Engineer: What kind of surface does this minibinder cover on its target, a DNA binding protein?

The target is: MNMYRVIEMYGDFEPWWFLEGWEEDIVASRKFDQYYDALKYYKTCWFRLEQESPLYKSRSDLMTIFWDPEDQRWCDECDEYLQQYHSLALLQDEQVIPDEKLRSGYEKQTSQERNRSCRMKLK

The starting binder is: NFSPEEEREIDMFLKRAIKQYRDYLEREGPTAQQILRAMRRFGVDRVYRRLEEPGALEALIAQ

In silico complex, binder last:
């Protein structure tokens, strides 16, 4: 039987990097036995957080960042300002959901015309 | 094995790489763990030079 967890995070990085110590950014967490109960809770949190930040990036693997460009913190060790992200993730057994649970309709972000470039030196 | 200071330096460079190359690494690039291992194996400078061109870091990791 799988365990599902919906996690809300706040910090310097998006949730999908899983950097060392990433759990320290968790500000709220809730466990569920049933996938669809977790998904319902994820969606409830999603709409609440959408109201609180002007920008979002939602992924098909049930992870979303929400941010405000004005919400930056000074990082002494970096000698620069770091963008702050308020994030959601739905994890299955403490991992990214498996490929069969990907939801393509969740792949979206705040509308904005984009440049084609993925890296500054390549076209 | 790396000293605690060396590990902190590698961690800082990994975070910088993510910040500078976020779009590439989110969509097409290696995972953060793969980049971390590459920095330990090949050194930070070689990894950073490979981040400037799509596919170059992947080729380095595959060696």

Analyst: An aromatic and aliphatic patch, made of target Phe13, Trp16, Trp17, Leu19, Cys78 and Leu82, together with the charged Glu14, Lys57 and Glu80. The binder lays its first helix across it. Every structure and binding outcome here is a computed prediction, with nothing measured at the bench.

Engineer: Binder Lys15 rests against target Phe13 and Leu19. Characterise the binding outcome of Lys15 to Arg.

Analyst: Impaired binding is predicted, so the parent, meaning the best design so far, stays. The mutant cannot be placed reliably, and no contacts explain why a replacement that keeps the charge fares worse.

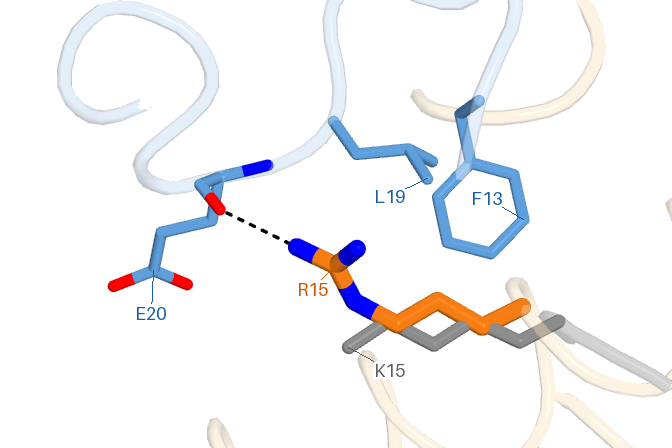
Binder Lys15 to Arg, with the old side chain gray, the new one orange, and target Phe13, Leu19 and Glu20 blue. These views use one predicted model apiece and draw its polar contacts as dashes; some don't hold up in repeat predictions, and the text doesn't count them.

Engineer: Binder Glu26 touches target Trp16 and Trp17, hydrogen-bonds to Trp16 and pairs with Lys57, but lies near the like-charged Glu14. How does Glu26 to Leu look for binding?

Analyst: Poor; predicted binding deteriorates, and the pose is uncertain. Losing the salt bridge and hydrogen bond probably outweighs any relief from repulsion.

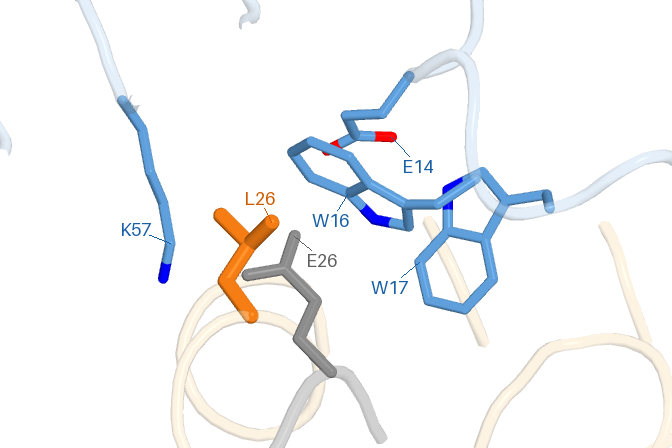
Binder Glu26 to Leu, with target Glu14, Trp16, Trp17 and Lys57.

Engineer: Binder Glu28, late in the first helix, has no lasting target contact. How does Glu28 to Val affect the thermodynamic favourability of binding?

Analyst: It goes down in the prediction, with no dependable pose. The contacts offer no reason, though beta-branched valine generally suits helices poorly.

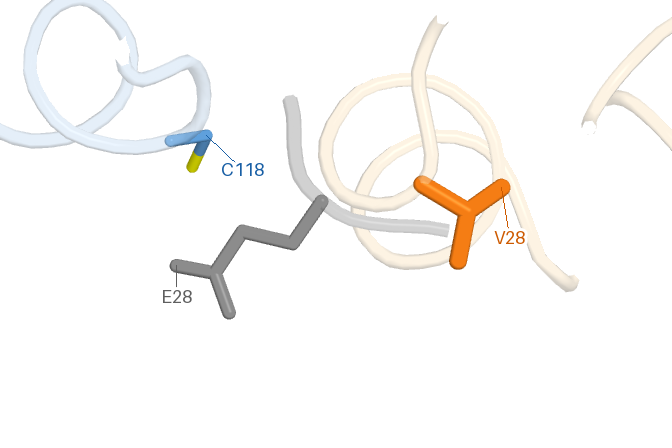
Binder Glu28 to Val, with target Cys118.

Engineer: Binder Lys19, in the same helix, lies against target Leu82 and forms a salt bridge with Glu80. Does Lys19 to Arg strengthen binding?

Analyst: Yes, predicted binding strengthens greatly, and this mutant becomes the parent. Arg19 keeps the bridge and the Leu82 contact while reaching target Phe13. Elsewhere, binder Glu26 gains a salt bridge with target Arg59 and loses its hydrogen bond to Trp16, and binder Gln33 hydrogen-bonds to the backbone of target Phe18. The broad, flat guanidinium group may serve an acid and an aromatic ring at once.

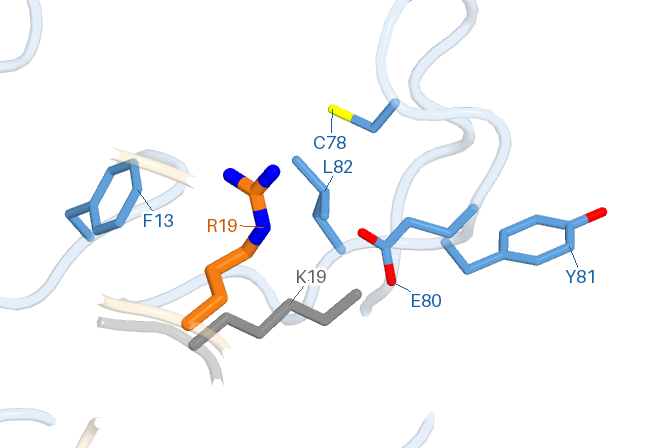
Binder Lys19 to Arg, with target Phe13, Cys78, Glu80, Tyr81 and Leu82.

Engineer: Binder Arg19 has those contacts, and Arg22, a turn along, pairs with target Glu14. What would you expect from Arg19 to Ser with Arg22 to Asn?

Analyst: Expect much weaker binding. No reliable pose emerges. These short, neutral side chains cannot form either salt bridge, a likely cause, though their shares cannot be separated.

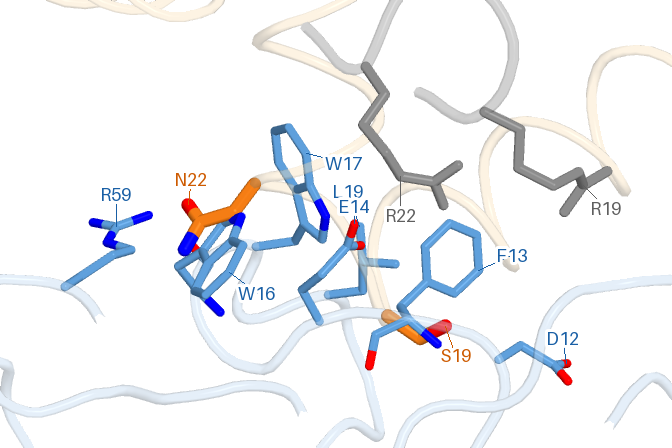
Binder Arg19 to Ser and Arg22 to Asn, overlaid on the parent's pose, with target Asp12, Phe13, Glu14, Trp16, Trp17, Leu19 and Arg59.

Engineer: Binder Leu14, also in the first helix, touches target Leu19. Does binding survive Leu14 to Phe intact?

Analyst: No, it is predicted to weaken sharply. Phe14 still meets target Leu19, but binder Ile18 no longer does. The larger ring may disturb the neighbouring packing.

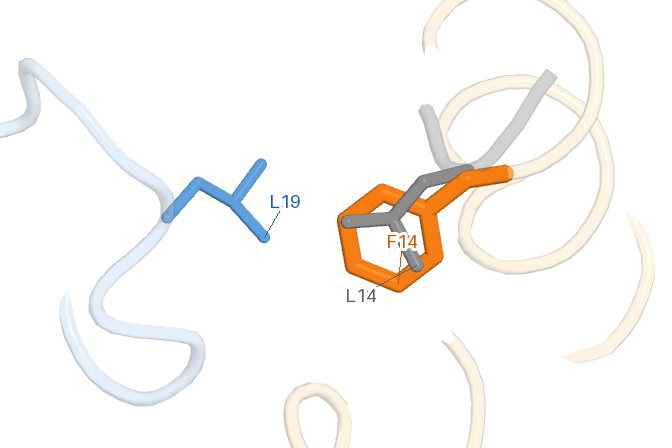
Binder Leu14 to Phe, with target Leu19.

Engineer: The parent's Arg19 and Arg22 pair with target Glu80 and Glu14. Characterise the outcome of Arg19 to Val with Arg22 to Tyr.

Analyst: Severely impaired binding is predicted, without a trustworthy pose. Hydrophobic and aromatic bulk apparently cannot stand in for the two charged side chains.

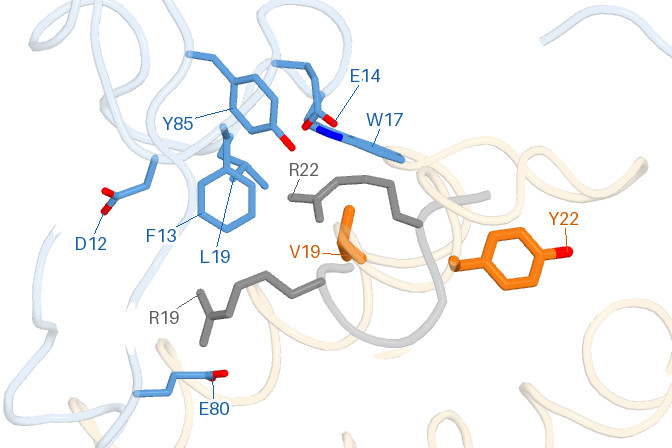
Binder Arg19 to Val and Arg22 to Tyr, overlaid on the parent's pose, with target Asp12, Phe13, Glu14, Trp17, Leu19, Glu80 and Tyr85.

Engineer: Binder Arg27, near the first helix's end, makes no persistent target contact. How does Arg27 to Met look?

Analyst: Poor; modelled binding deteriorates. Met27 makes no persistent contact either, so direct interactions do not explain the loss.

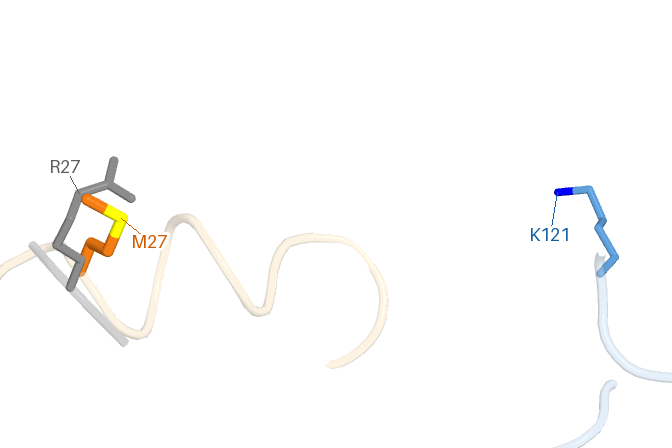
Binder Arg27 to Met, with target Lys121.

Engineer: Binder Arg19 meets target Phe13, Glu80 and Leu82, while binder Asp23 has no regular target partner. How do Arg19 to Lys and Asp23 to His together affect the favourability of binding?

Analyst: Computed favourability falls steeply, and the placement is uncertain. That fits arginine's earlier advantage over lysine, suggesting charge alone is insufficient, although His23 may contribute.

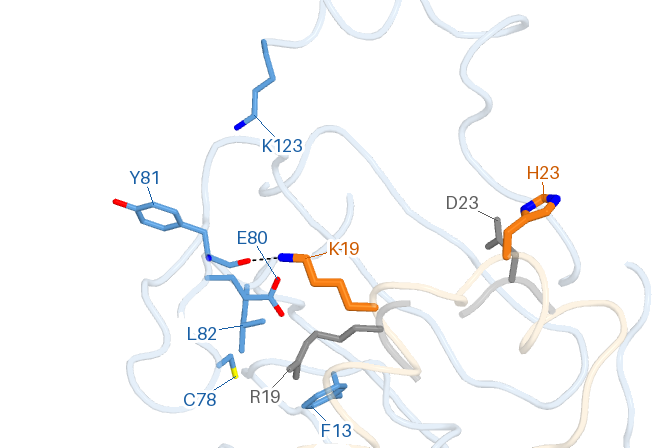
Binder Arg19 to Lys and Asp23 to His, with target Phe13, Cys78, Glu80, Tyr81, Leu82 and Lys123.

Engineer: Starting from those same contacts, does Arg19 to Ile alone strengthen binding?

Analyst: No, predicted binding gets far weaker, with no settled pose. This isolates binder position 19. Isoleucine cannot pair with target Glu80 and probably lacks the reach to span Phe13 and Leu82.

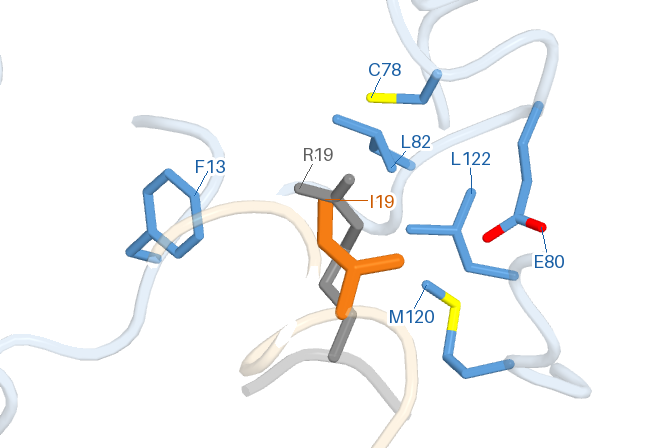
Binder Arg19 to Ile, with target Phe13, Cys78, Glu80, Leu82, Met120 and Leu122.

Engineer: In the first helix, binder Ile18 nestles among target Phe13, Trp17 and Leu19, while binder Glu9 has no stable contact. What would you expect from Glu9 to Arg with Ile18 to Ala?

Analyst: Expect much weaker binding. The mutant has no reliable placement. Alanine plausibly leaves a gap over the hydrophobic patch, but the charge reversal could also matter.

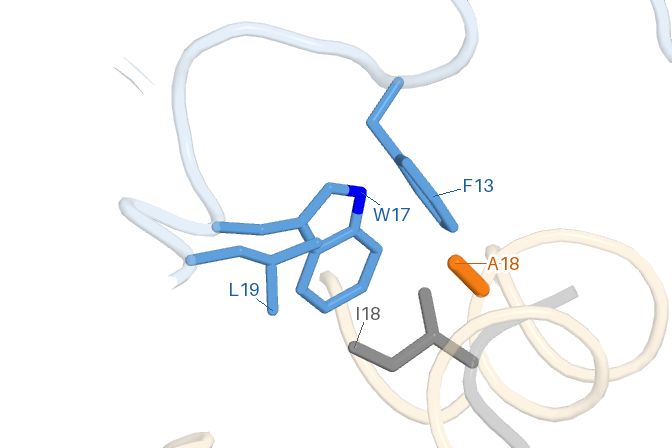
Binder Ile18 to Ala, overlaid on the parent's pose, with target Phe13, Trp17 and Leu19.

Engineer: Binder Pro30 sits in the loop after the first helix, without a consistent target contact. Does binding survive Pro30 to Ile?

Analyst: Yes, and it is predicted to improve, so Ile30 joins Arg19 in the parent. It only grazes target Trp17, which hardly explains the gain. Removing proline's backbone constraint may help the loop settle.

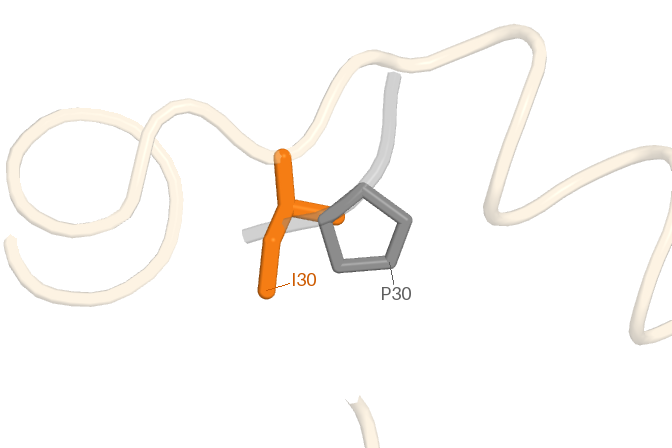
Binder Pro30 to Ile, with no target residue near enough to draw.

Engineer: Binder Arg19 and Arg22 still bridge to target Glu80 and Glu14. Characterise the outcome of Arg19 to Ala with Arg22 to Val.

Analyst: Greatly impaired binding in the prediction, and no dependable pose. As with the other replacements of this pair, lost charge and reach are the likely cause.

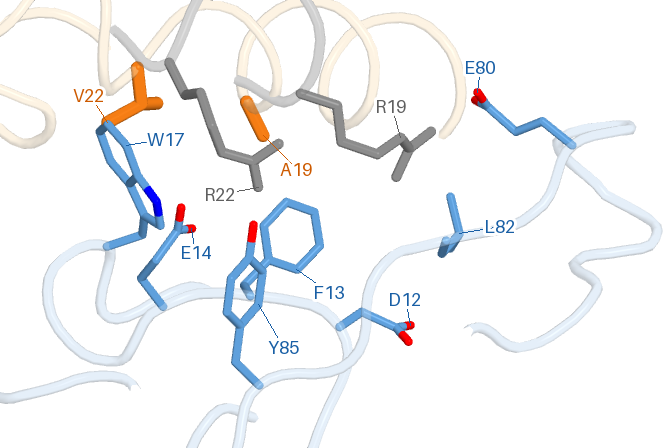
Binder Arg19 to Ala and Arg22 to Val, overlaid on the parent's pose, with target Asp12, Phe13, Glu14, Trp17, Glu80, Leu82 and Tyr85.

Engineer: In this parent, binder Lys15 touches just target Phe13. How does Lys15 to Phe look?

Analyst: Poor; predicted binding declines. The ring contacts both target Phe13 and Leu19, so extra packing is not enough. Losing a positive charge near target Glu20 may be the cost.

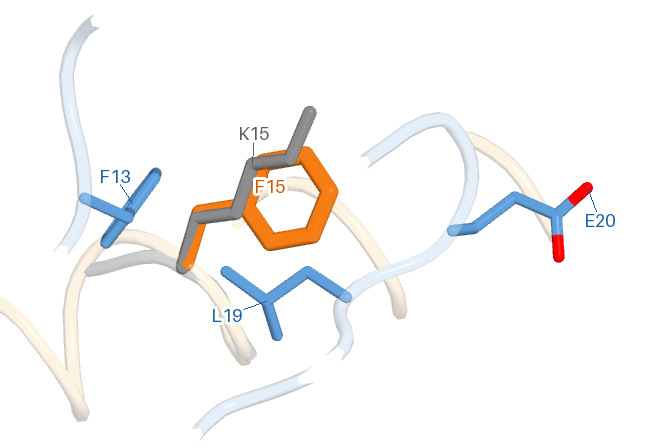
Binder Lys15 to Phe, with target Phe13, Leu19 and Glu20.

Engineer: Binder Lys15 remains against target Phe13, and Arg46, in the binder's third helix, has no lasting contact. How do Lys15 to Arg and Arg46 to Glu affect the favourability of binding?

Analyst: Computed favourability goes up, and both enter the parent. Arg15 lies against target Phe13 and Leu19 and hydrogen-bonds to the backbone of Glu20, while Glu46 finds no regular partner. The new bond may help, but Lys15 to Arg alone fares worse in the starting binder. The gain could depend on Glu46 or on the replacements already carried forward, so neither change earns sole credit.

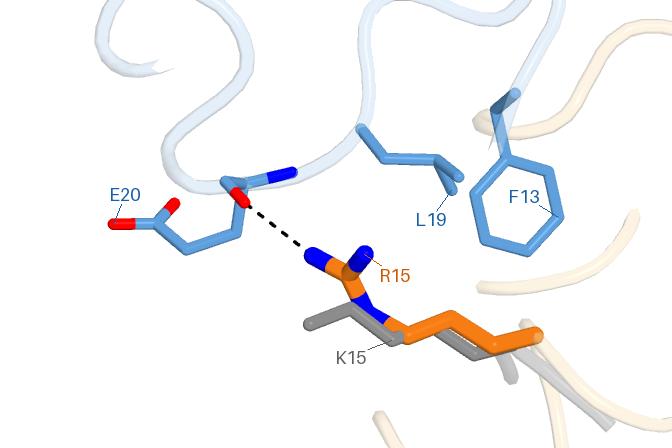
Binder Lys15 to Arg, with target Phe13, Leu19 and Glu20.

Engineer: Binder Leu14 rests on target Leu19, and Glu58, in the binder's fourth helix, has no sustained contact. Does Leu14 to Ile with Glu58 to Asp strengthen binding?

Analyst: No, modelled binding gets weaker. Ile14 only brushes target Leu19, and Asp58 gains no contact. Leucine's shape may fit better, though the two replacements are not separated.

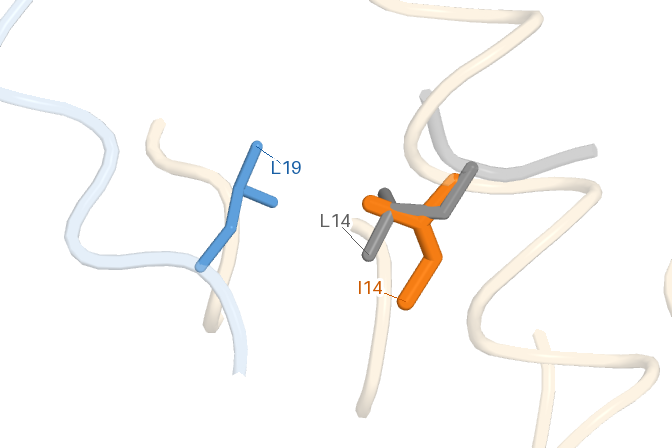
Binder Leu14 to Ile, with target Leu19.

Engineer: Binder Tyr48, in the third helix, has no persistent target contact. What would you expect from Tyr48 to Phe?

Analyst: Expect roughly unchanged binding, so the parent keeps tyrosine. Phe48 also stays out of the interface, suggesting the hydroxyl matters little there.

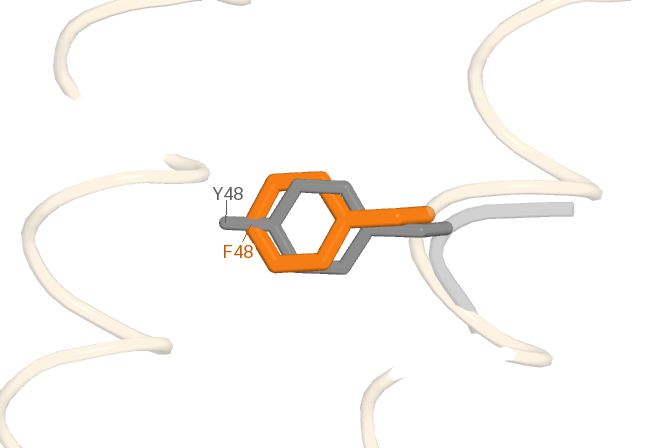
Binder Tyr48 to Phe, with no target residue near enough to draw.

Engineer: Which design comes out best overall?

Analyst: The one carrying Lys15 to Arg, Lys19 to Arg, Pro30 to Ile and Arg46 to Glu. It is predicted to bind far better than the start, with a confidently modelled interface.

Its sequence is: NFSPEEEREIDMFLRRAIRQYRDYLEREGITAQQILRAMRRFGVDEVYRRLEEPGALEALIAQ

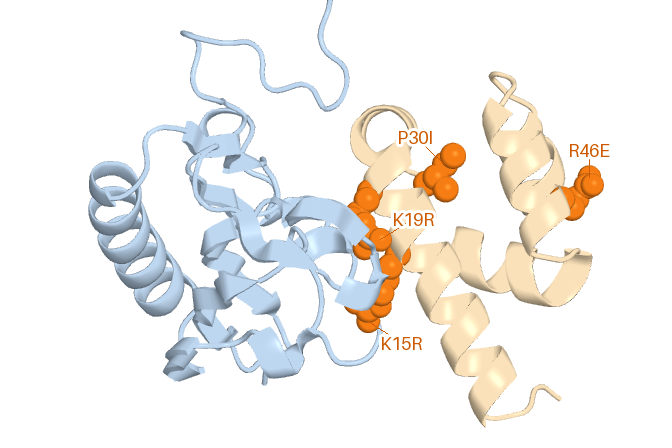
The whole complex, with the target pale blue, the binder pale orange, and side chains that differ from the start as orange spheres.

Engineer: What does this target want from a binder?

Analyst: The predictions favour a helix with well-fitted hydrophobic side chains flanked by long, charged ones. Binder Leu14, Ile18 and Leu25, with Ala32 from the second helix, cover target Phe13, Trp17 and Leu19. The clearest preference is arginine at binder position 19, pairing with target Glu80 while touching Phe13 and Leu82. Binder Arg22 pairs with target Glu14, though it is never replaced alone, and binder Glu26 engages target Lys57 and both Trp16 and Trp17. Isoleucine is favoured over proline at binder position 30, while Arg15 is favoured only in a design that also has Arg19, Ile30 and Glu46.

The predictions argue against shortening or neutralising the binder's Arg19 and Arg22 pair, putting phenylalanine at 14 or 15, or trading Glu26 for leucine, and probably against shrinking Ile18. Even binder Arg27 and Glu28 deserve care, since replacing them lowers predicted binding despite their lack of lasting target contacts.